# Fitting a minibinder to the loops of a Rhodospirillaceae DNA-binding protein

A surface made mostly of loops poses an awkward chemical problem: a binder has to cover exposed prolines and aromatic rings while satisfying the charges and backbone groups between them. The target here, a DNA-binding protein from Rhodospirillaceae, presented such a surface.

Target sequence: MSESDNGNTLGNNAQSSTDDVLKRLETLGIASTTYDHPPLFTVEDSKSLRGPIPGDHLKNLFLRGKKSQMWLIVCREDLVVNLKEIGSRLGGQRLSFGSPERLFKYLGVIPGAVSPFALINDVNQDVDVILDKGMMSSSLLNFHPITNEKTTSISPDDLLKYIGSCGHQPKIIDLE

Starting 69-residue minibinder: MDEKEKKKRKELLEEIKELLKELKKEDFDLEGLYVYKKEYEGKKYIIAYLNLENEKSGEFKEKALYIKL

All structures, and every verdict on whether binding rose, fell or held, came from computation rather than measurement. Each trial modified the baseline, meaning the best design up to that point.

## Around the target's Phe41 loop

Trial 1 combined I47L/E55Q/Y66M. Binder Ile47 and Tyr66 had rested on target Phe41, with Tyr66 also touching Thr42 and hydrogen-bonding to Asp45, while binder Glu55 had a backbone hydrogen bond to target Lys84. Predicted binding was weaker. The binder shifted, its Leu47 and Met66 met target Leu40 instead, and Gln55 made no lasting contact. Loss of the cluster around Phe41 was a plausible cause.

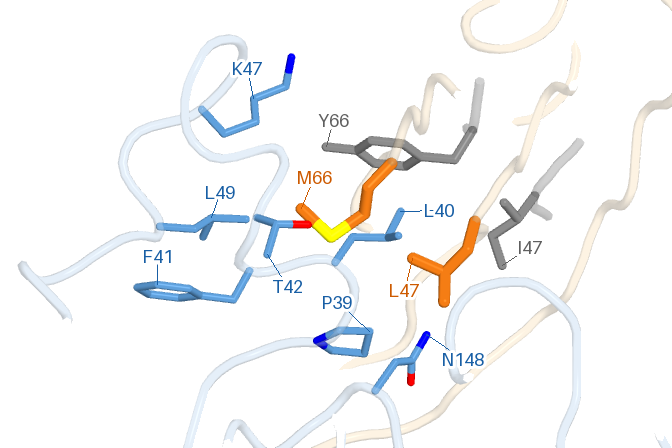
Y66M and I47L beside target Pro39, Leu40, Phe41 and Thr42, with old side chains gray, new ones orange and target residues blue. The close-ups each come from a single predicted structure, whose polar contacts are dashed; the description keeps to bonds found in a majority of the models.

Trial 2 made Y34F/K38E/S57G. Binder Tyr34 had touched target Pro100, Lys38 had formed a salt bridge with target Glu149, and Ser57 a backbone hydrogen bond to target Asn82. The variant was far less likely to bind, by the model, and could not be placed reliably. Repulsion between Glu38 and Glu149 was the natural suspect.

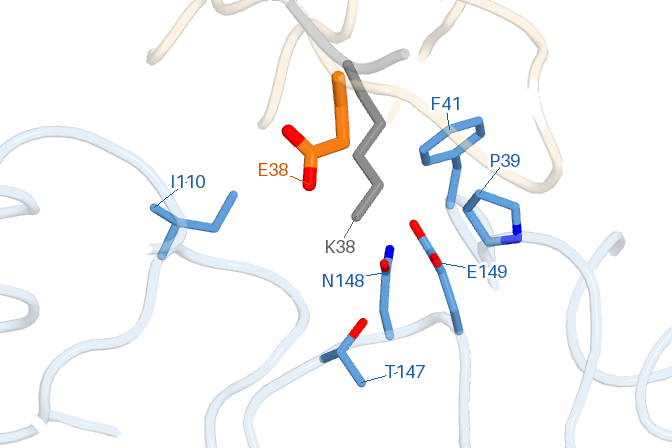
K38E laid onto the baseline pose, near target Phe41, Asn148 and Glu149.

In trial 3, Y45D/N51Q changed binder residues lying against target Phe41 and Phe97, respectively. The result was expected to be a weaker binder. Gln51 still reached Phe97, but Asp45 held no steady contact, suggesting that the missing ring beside Phe41 mattered more.

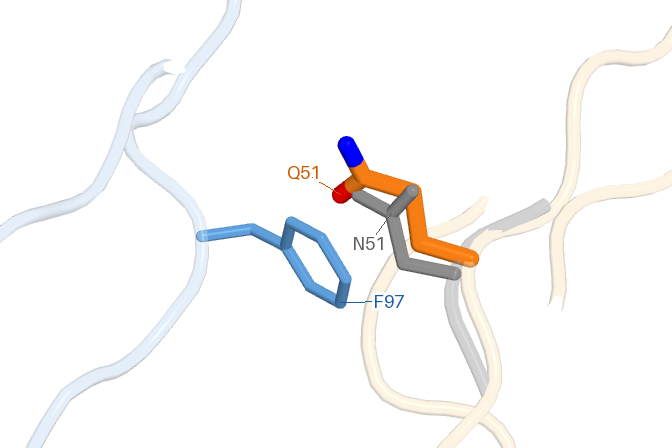
N51Q beside target Phe97.

Trial 4 introduced Y40F/E62G/A64L. Binder Tyr40 had covered target Pro38, Pro39 and Glu149, Glu62 had grazed target Asn60 and Leu61, and Ala64 had met target Thr42. Predicted binding was much weaker. No dependable pose emerged, so contacts could not explain the loss.

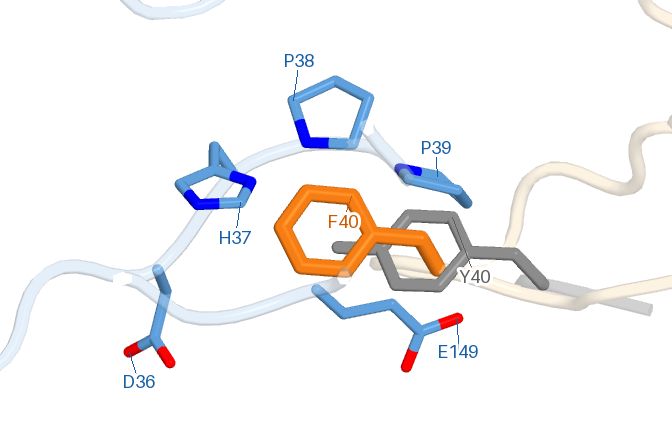
Y40F near target Pro38, Pro39 and Glu149.

## The target's Phe97 and Pro111 patch

Trial 5, F60Y/Y66F, added one hydroxyl and removed another. Binder Phe60 had nestled among target Leu61, Val81, Leu83 and Phe97, and Tyr66 had hydrogen-bonded to target Asp45. By the model, this design was less likely to bind. Tyr60 kept the same neighbors, whereas Phe66 retained only target Phe41. Either a hydroxyl in greasy surroundings or the reduced contact at position 66 could have been responsible.

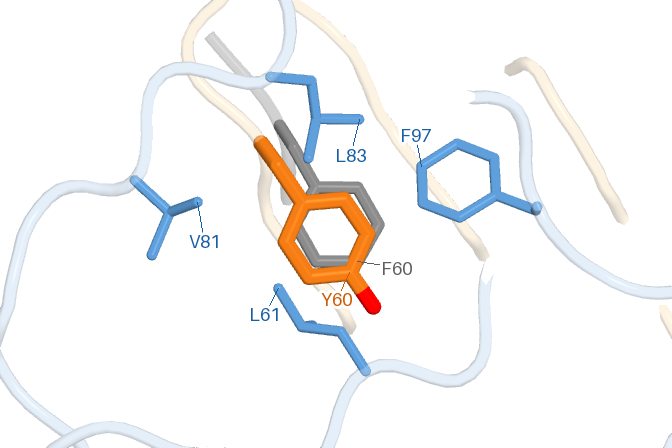
F60Y among target Leu61, Val81, Leu83 and Phe97.

Trial 6 made Y34F/N51F/E53V. Binder Tyr34 had touched target Pro100 and Asn51 target Phe97, while Glu53 had only brushed target Leu83. Predicted binding was stronger, and all three substitutions entered the baseline. Phe34 now spanned target Pro100, Ile110 and Pro111, Phe51 bridged Phe97 and Pro111, and Val53 had no stable partner. Broader nonpolar coverage probably helped, though no substitution could be credited alone.

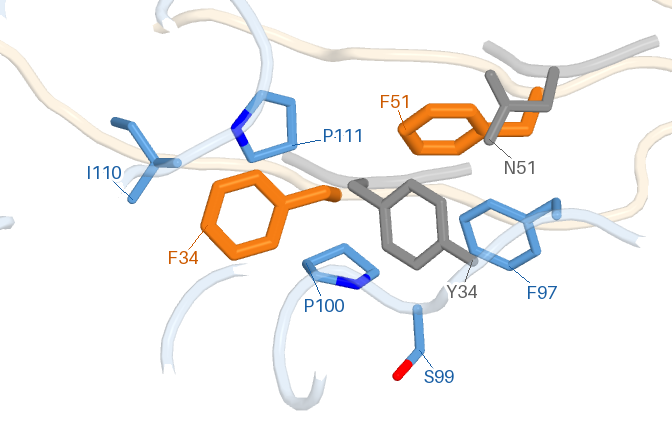
Y34F and N51F with target Phe97, Pro100, Ile110 and Pro111.

## Along the binder's first strand

Trial 7 paired G32K/Y40S. Binder Gly32 had skimmed target Phe97, and Tyr40 had lain across target Pro38, Pro39 and Glu149. The variant was expected to be a much weaker binder. Lys32 found no steady partner, while Ser40 kept Pro39 and hydrogen-bonded to Glu149 but lost Pro38. A small polar group may have been a poor exchange for a ring over prolines.

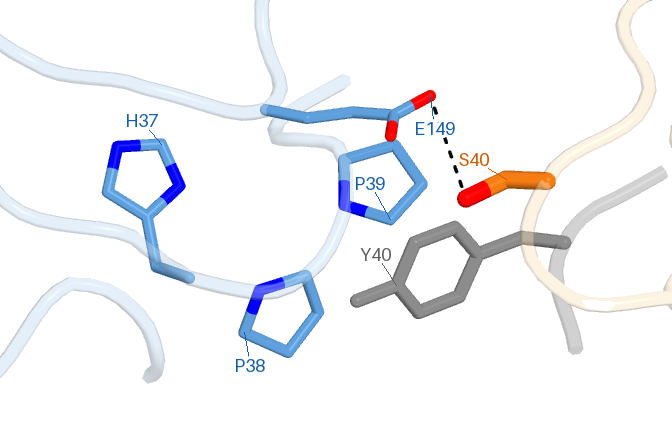
Y40S beside target Pro38, Pro39 and Glu149.

Trial 8 installed three glutamines, K38Q/Y49Q/E59Q. Binder Lys38 had paired with target Glu149, Tyr49 had touched target Pro111 and Gly112 and hydrogen-bonded to the Phe41 backbone, and Glu59 had leaned on target Val80. Predicted binding fell sharply. Gln38 replaced the salt bridge with hydrogen bonds to target Asn148 and Glu149, Gln49 kept only Pro111, and Gln59 stayed on Val80. The lost positive charge and aromatic ring were both likely costs.

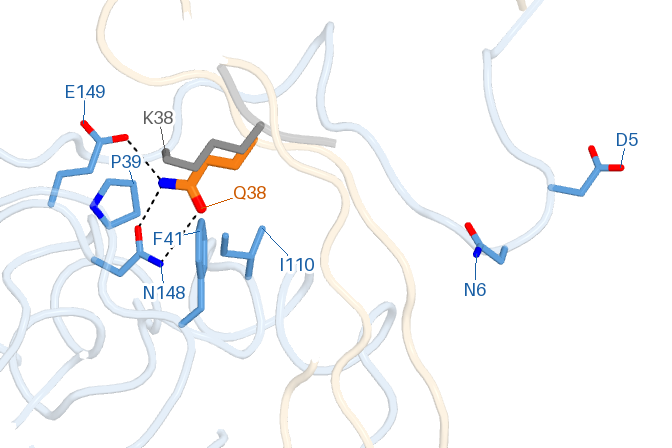
K38Q near target Pro39, Phe41, Asn148 and Glu149.

In trial 9, F34Y/A64E altered the binder's ring on target Pro100, Ile110 and Pro111, and an alanine just within reach of target Phe41 and Thr42. The model made this design far less likely to bind. Tyr34 lost Ile110, binder Phe51 lost Pro111, and Glu64 remained marginal. The hydroxyl may have disturbed the nonpolar patch, although the added negative charge could also have hurt.

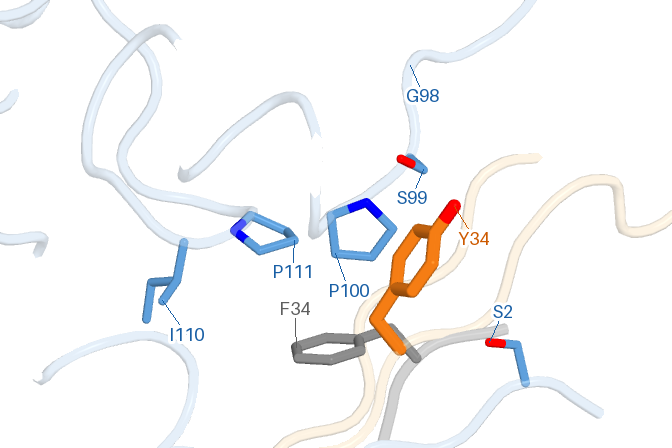
F34Y with target Pro100, Ile110 and Pro111.

Trial 10 combined G32L/K38D/F51W. Binder Gly32 had scarcely reached target Phe97, Lys38 had its salt bridge, and Phe51 had joined target Phe97 and Pro111. A much weaker binder was predicted. Leu32 picked up target Pro100, but Trp51 lost Pro111 and Asp38 sat close to target Glu149, again suggesting repulsion between acids.

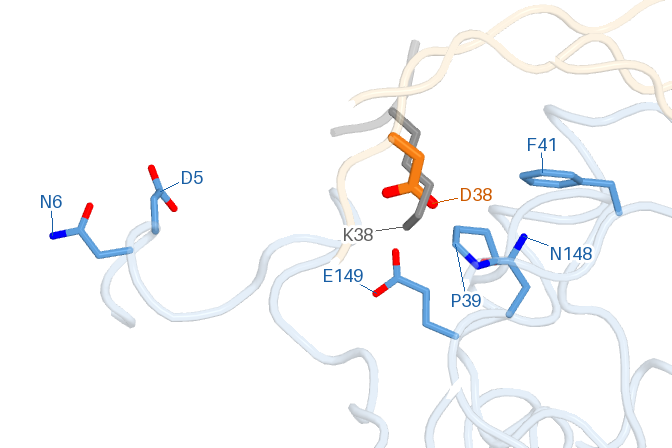
K38D near target Phe41, Asn148 and Glu149.

## The target's Val81 to Lys84 backbone and its neighbors

Trial 11 made G58S/F60A. Binder Gly58 and Phe60 had paired backbone to backbone with target Leu83 and Val81, and the ring had contacted both of those and Phe97. Predicted binding was stronger, and this became the baseline. Both backbone bonds survived, Ser58 touched target Lys84, and Ala60 still met Leu83 and Phe97. Binder Val53 now reached those two as well, and Glu62 reached Phe97, although the binder's loop lost its hydrogen bonds to Lys84. Removing the ring may have let its neighbors settle closer.

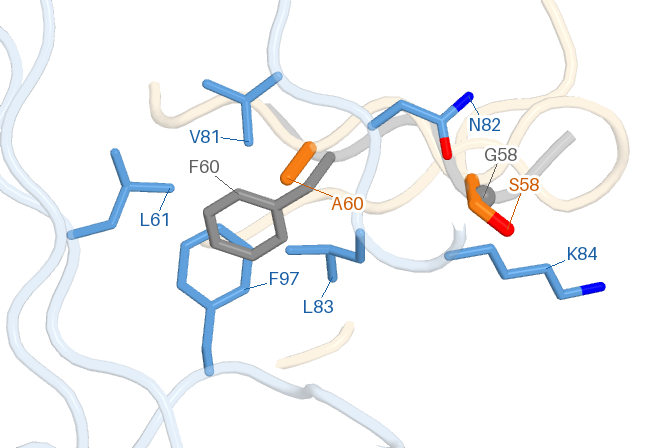
F60A and G58S beside target Val81, Leu83, Lys84 and Phe97.

Trial 12, Y49F/F51D, changed binder Tyr49, on target Pro111 and Gly112, and Phe51, on target Phe97 and Pro111. Predicted binding was essentially unchanged, so the baseline stayed. Phe49 kept both partners, Asp51 kept Phe97, and binder Tyr66 let go of target Asp45. Apparently neither the ring at 51 nor that Asp45 contact was indispensable here.

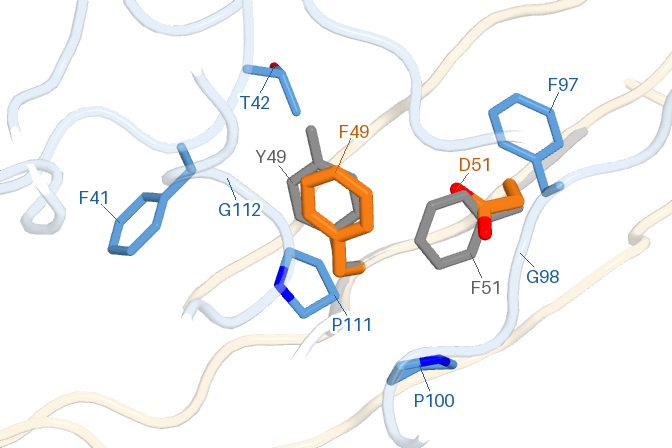
Y49F and F51D near target Phe97, Pro111 and Gly112.

## Both ends of the binder's sheet

In trial 13, E31S/Y40I replaced binder Glu31, at the fringe of target Ser96 and Phe97, and Tyr40, over target Pro38, Pro39 and Glu149. The design was less likely to bind, by the model. Ser31 remained peripheral, Ile40 held only Pro39, and binder Lys38 and Tyr45 left target Phe41. A branched side chain seemed unable to match tyrosine's reach.

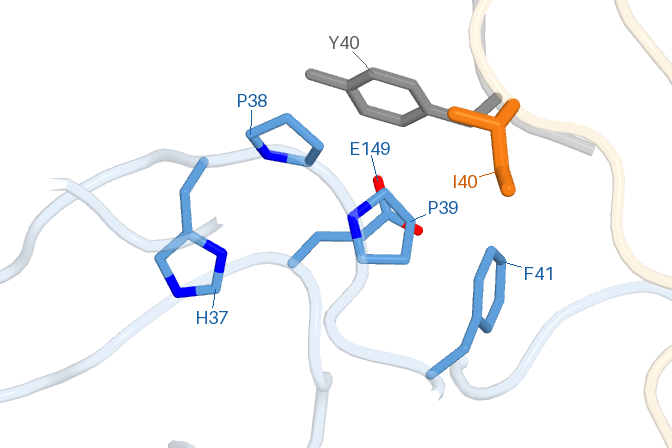
Y40I beside target Pro38, Pro39, Phe41 and Glu149.

Trial 14 made D27N/E31R/V53E. Binder Asp27 had no regular partner, Glu31 had grazed target Ser96 and Phe97, and Val53 had rested on target Leu83 and Phe97. Expected binding held about level, and the baseline was retained. Asn27 stayed free, Arg31 lay against Phe97, and Glu53 kept Leu83. These positions probably had enough exposure to tolerate charge.

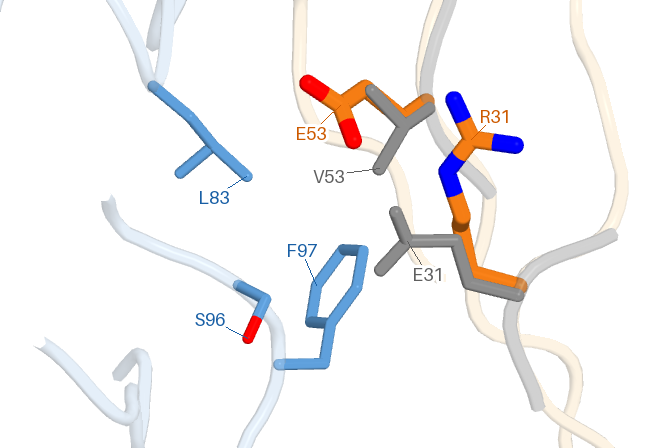
V53E and E31R with target Leu83, Ser96 and Phe97.

Trial 15 introduced Y36L/Y40V/S57L. Binder Tyr36 had touched target Ile110, Tyr40 the target's proline pair and Glu149, and Ser57 had made a backbone hydrogen bond to target Asn82. Predicted binding was far weaker. Leu36 and Leu57 preserved those contacts, but Val40 lost target Pro38, the binder moved, and its Lys38 left target Pro39 and Phe41. Shrinking two aromatics may have unseated the first strand.

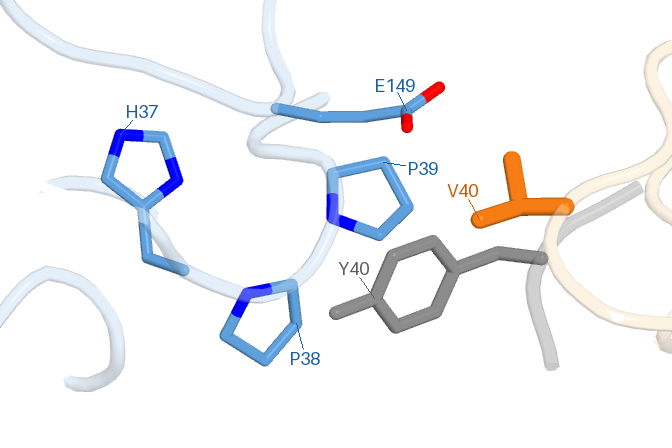
Y40V near target Pro38, Pro39 and Glu149.

Trial 16 combined E31V/S58V/A64R. Binder Glu31 had been marginal near target Phe97, Ser58 had paired with the target's Leu83 backbone and touched Lys84, and Ala64 had met target Thr42. The model rated this variant far less likely to bind and gave no trustworthy placement. Crowding at 58 or 64 was conceivable, but there were no contacts to confirm it.

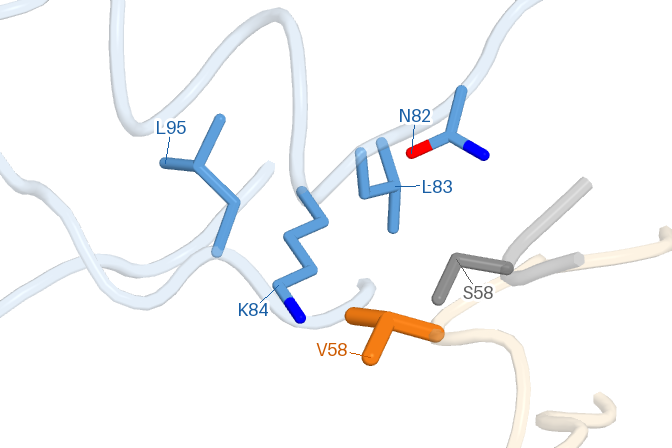
S58V beside target Asn82, Leu83 and Lys84.

## The whole interface

The best design came from trial 11 and carried Y34F/N51F/E53V/G58S/F60A. It was expected to be a much stronger binder than the starting design, with a confidently modelled interface.

Final sequence: MDEKEKKKRKELLEEIKELLKELKKEDFDLEGLFVYKKEYEGKKYIIAYLFLVNEKSSEAKEKALYIKL

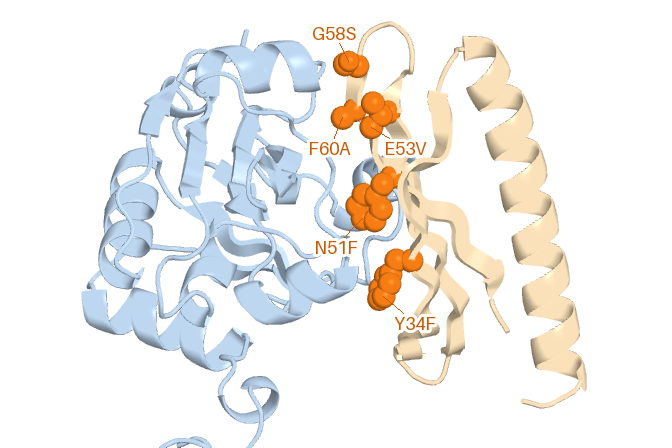
The final complex, with the target pale blue, the binder pale orange and side chains differing from the start as orange spheres.

The predictions favored binder Tyr40 across target Pro38 and Pro39, a positive Lys38 beside target Glu149, and a nonpolar Phe34 against target Pro100, Ile110 and Pro111. They also favored keeping binder Tyr45, Ile47 and Tyr66 around target Phe41, an aromatic at binder position 49, and small residues at 58 and 60, where the backbones paired. Binder positions 31, 51 and 53 appeared more permissive.

Because substitutions always came in groups, individual blame remained an inference. With that caveat, the predictions argued against neutralizing or reversing the binder's Lys38, replacing its Tyr40, or putting larger side chains in place of its Gly32 and Ala64.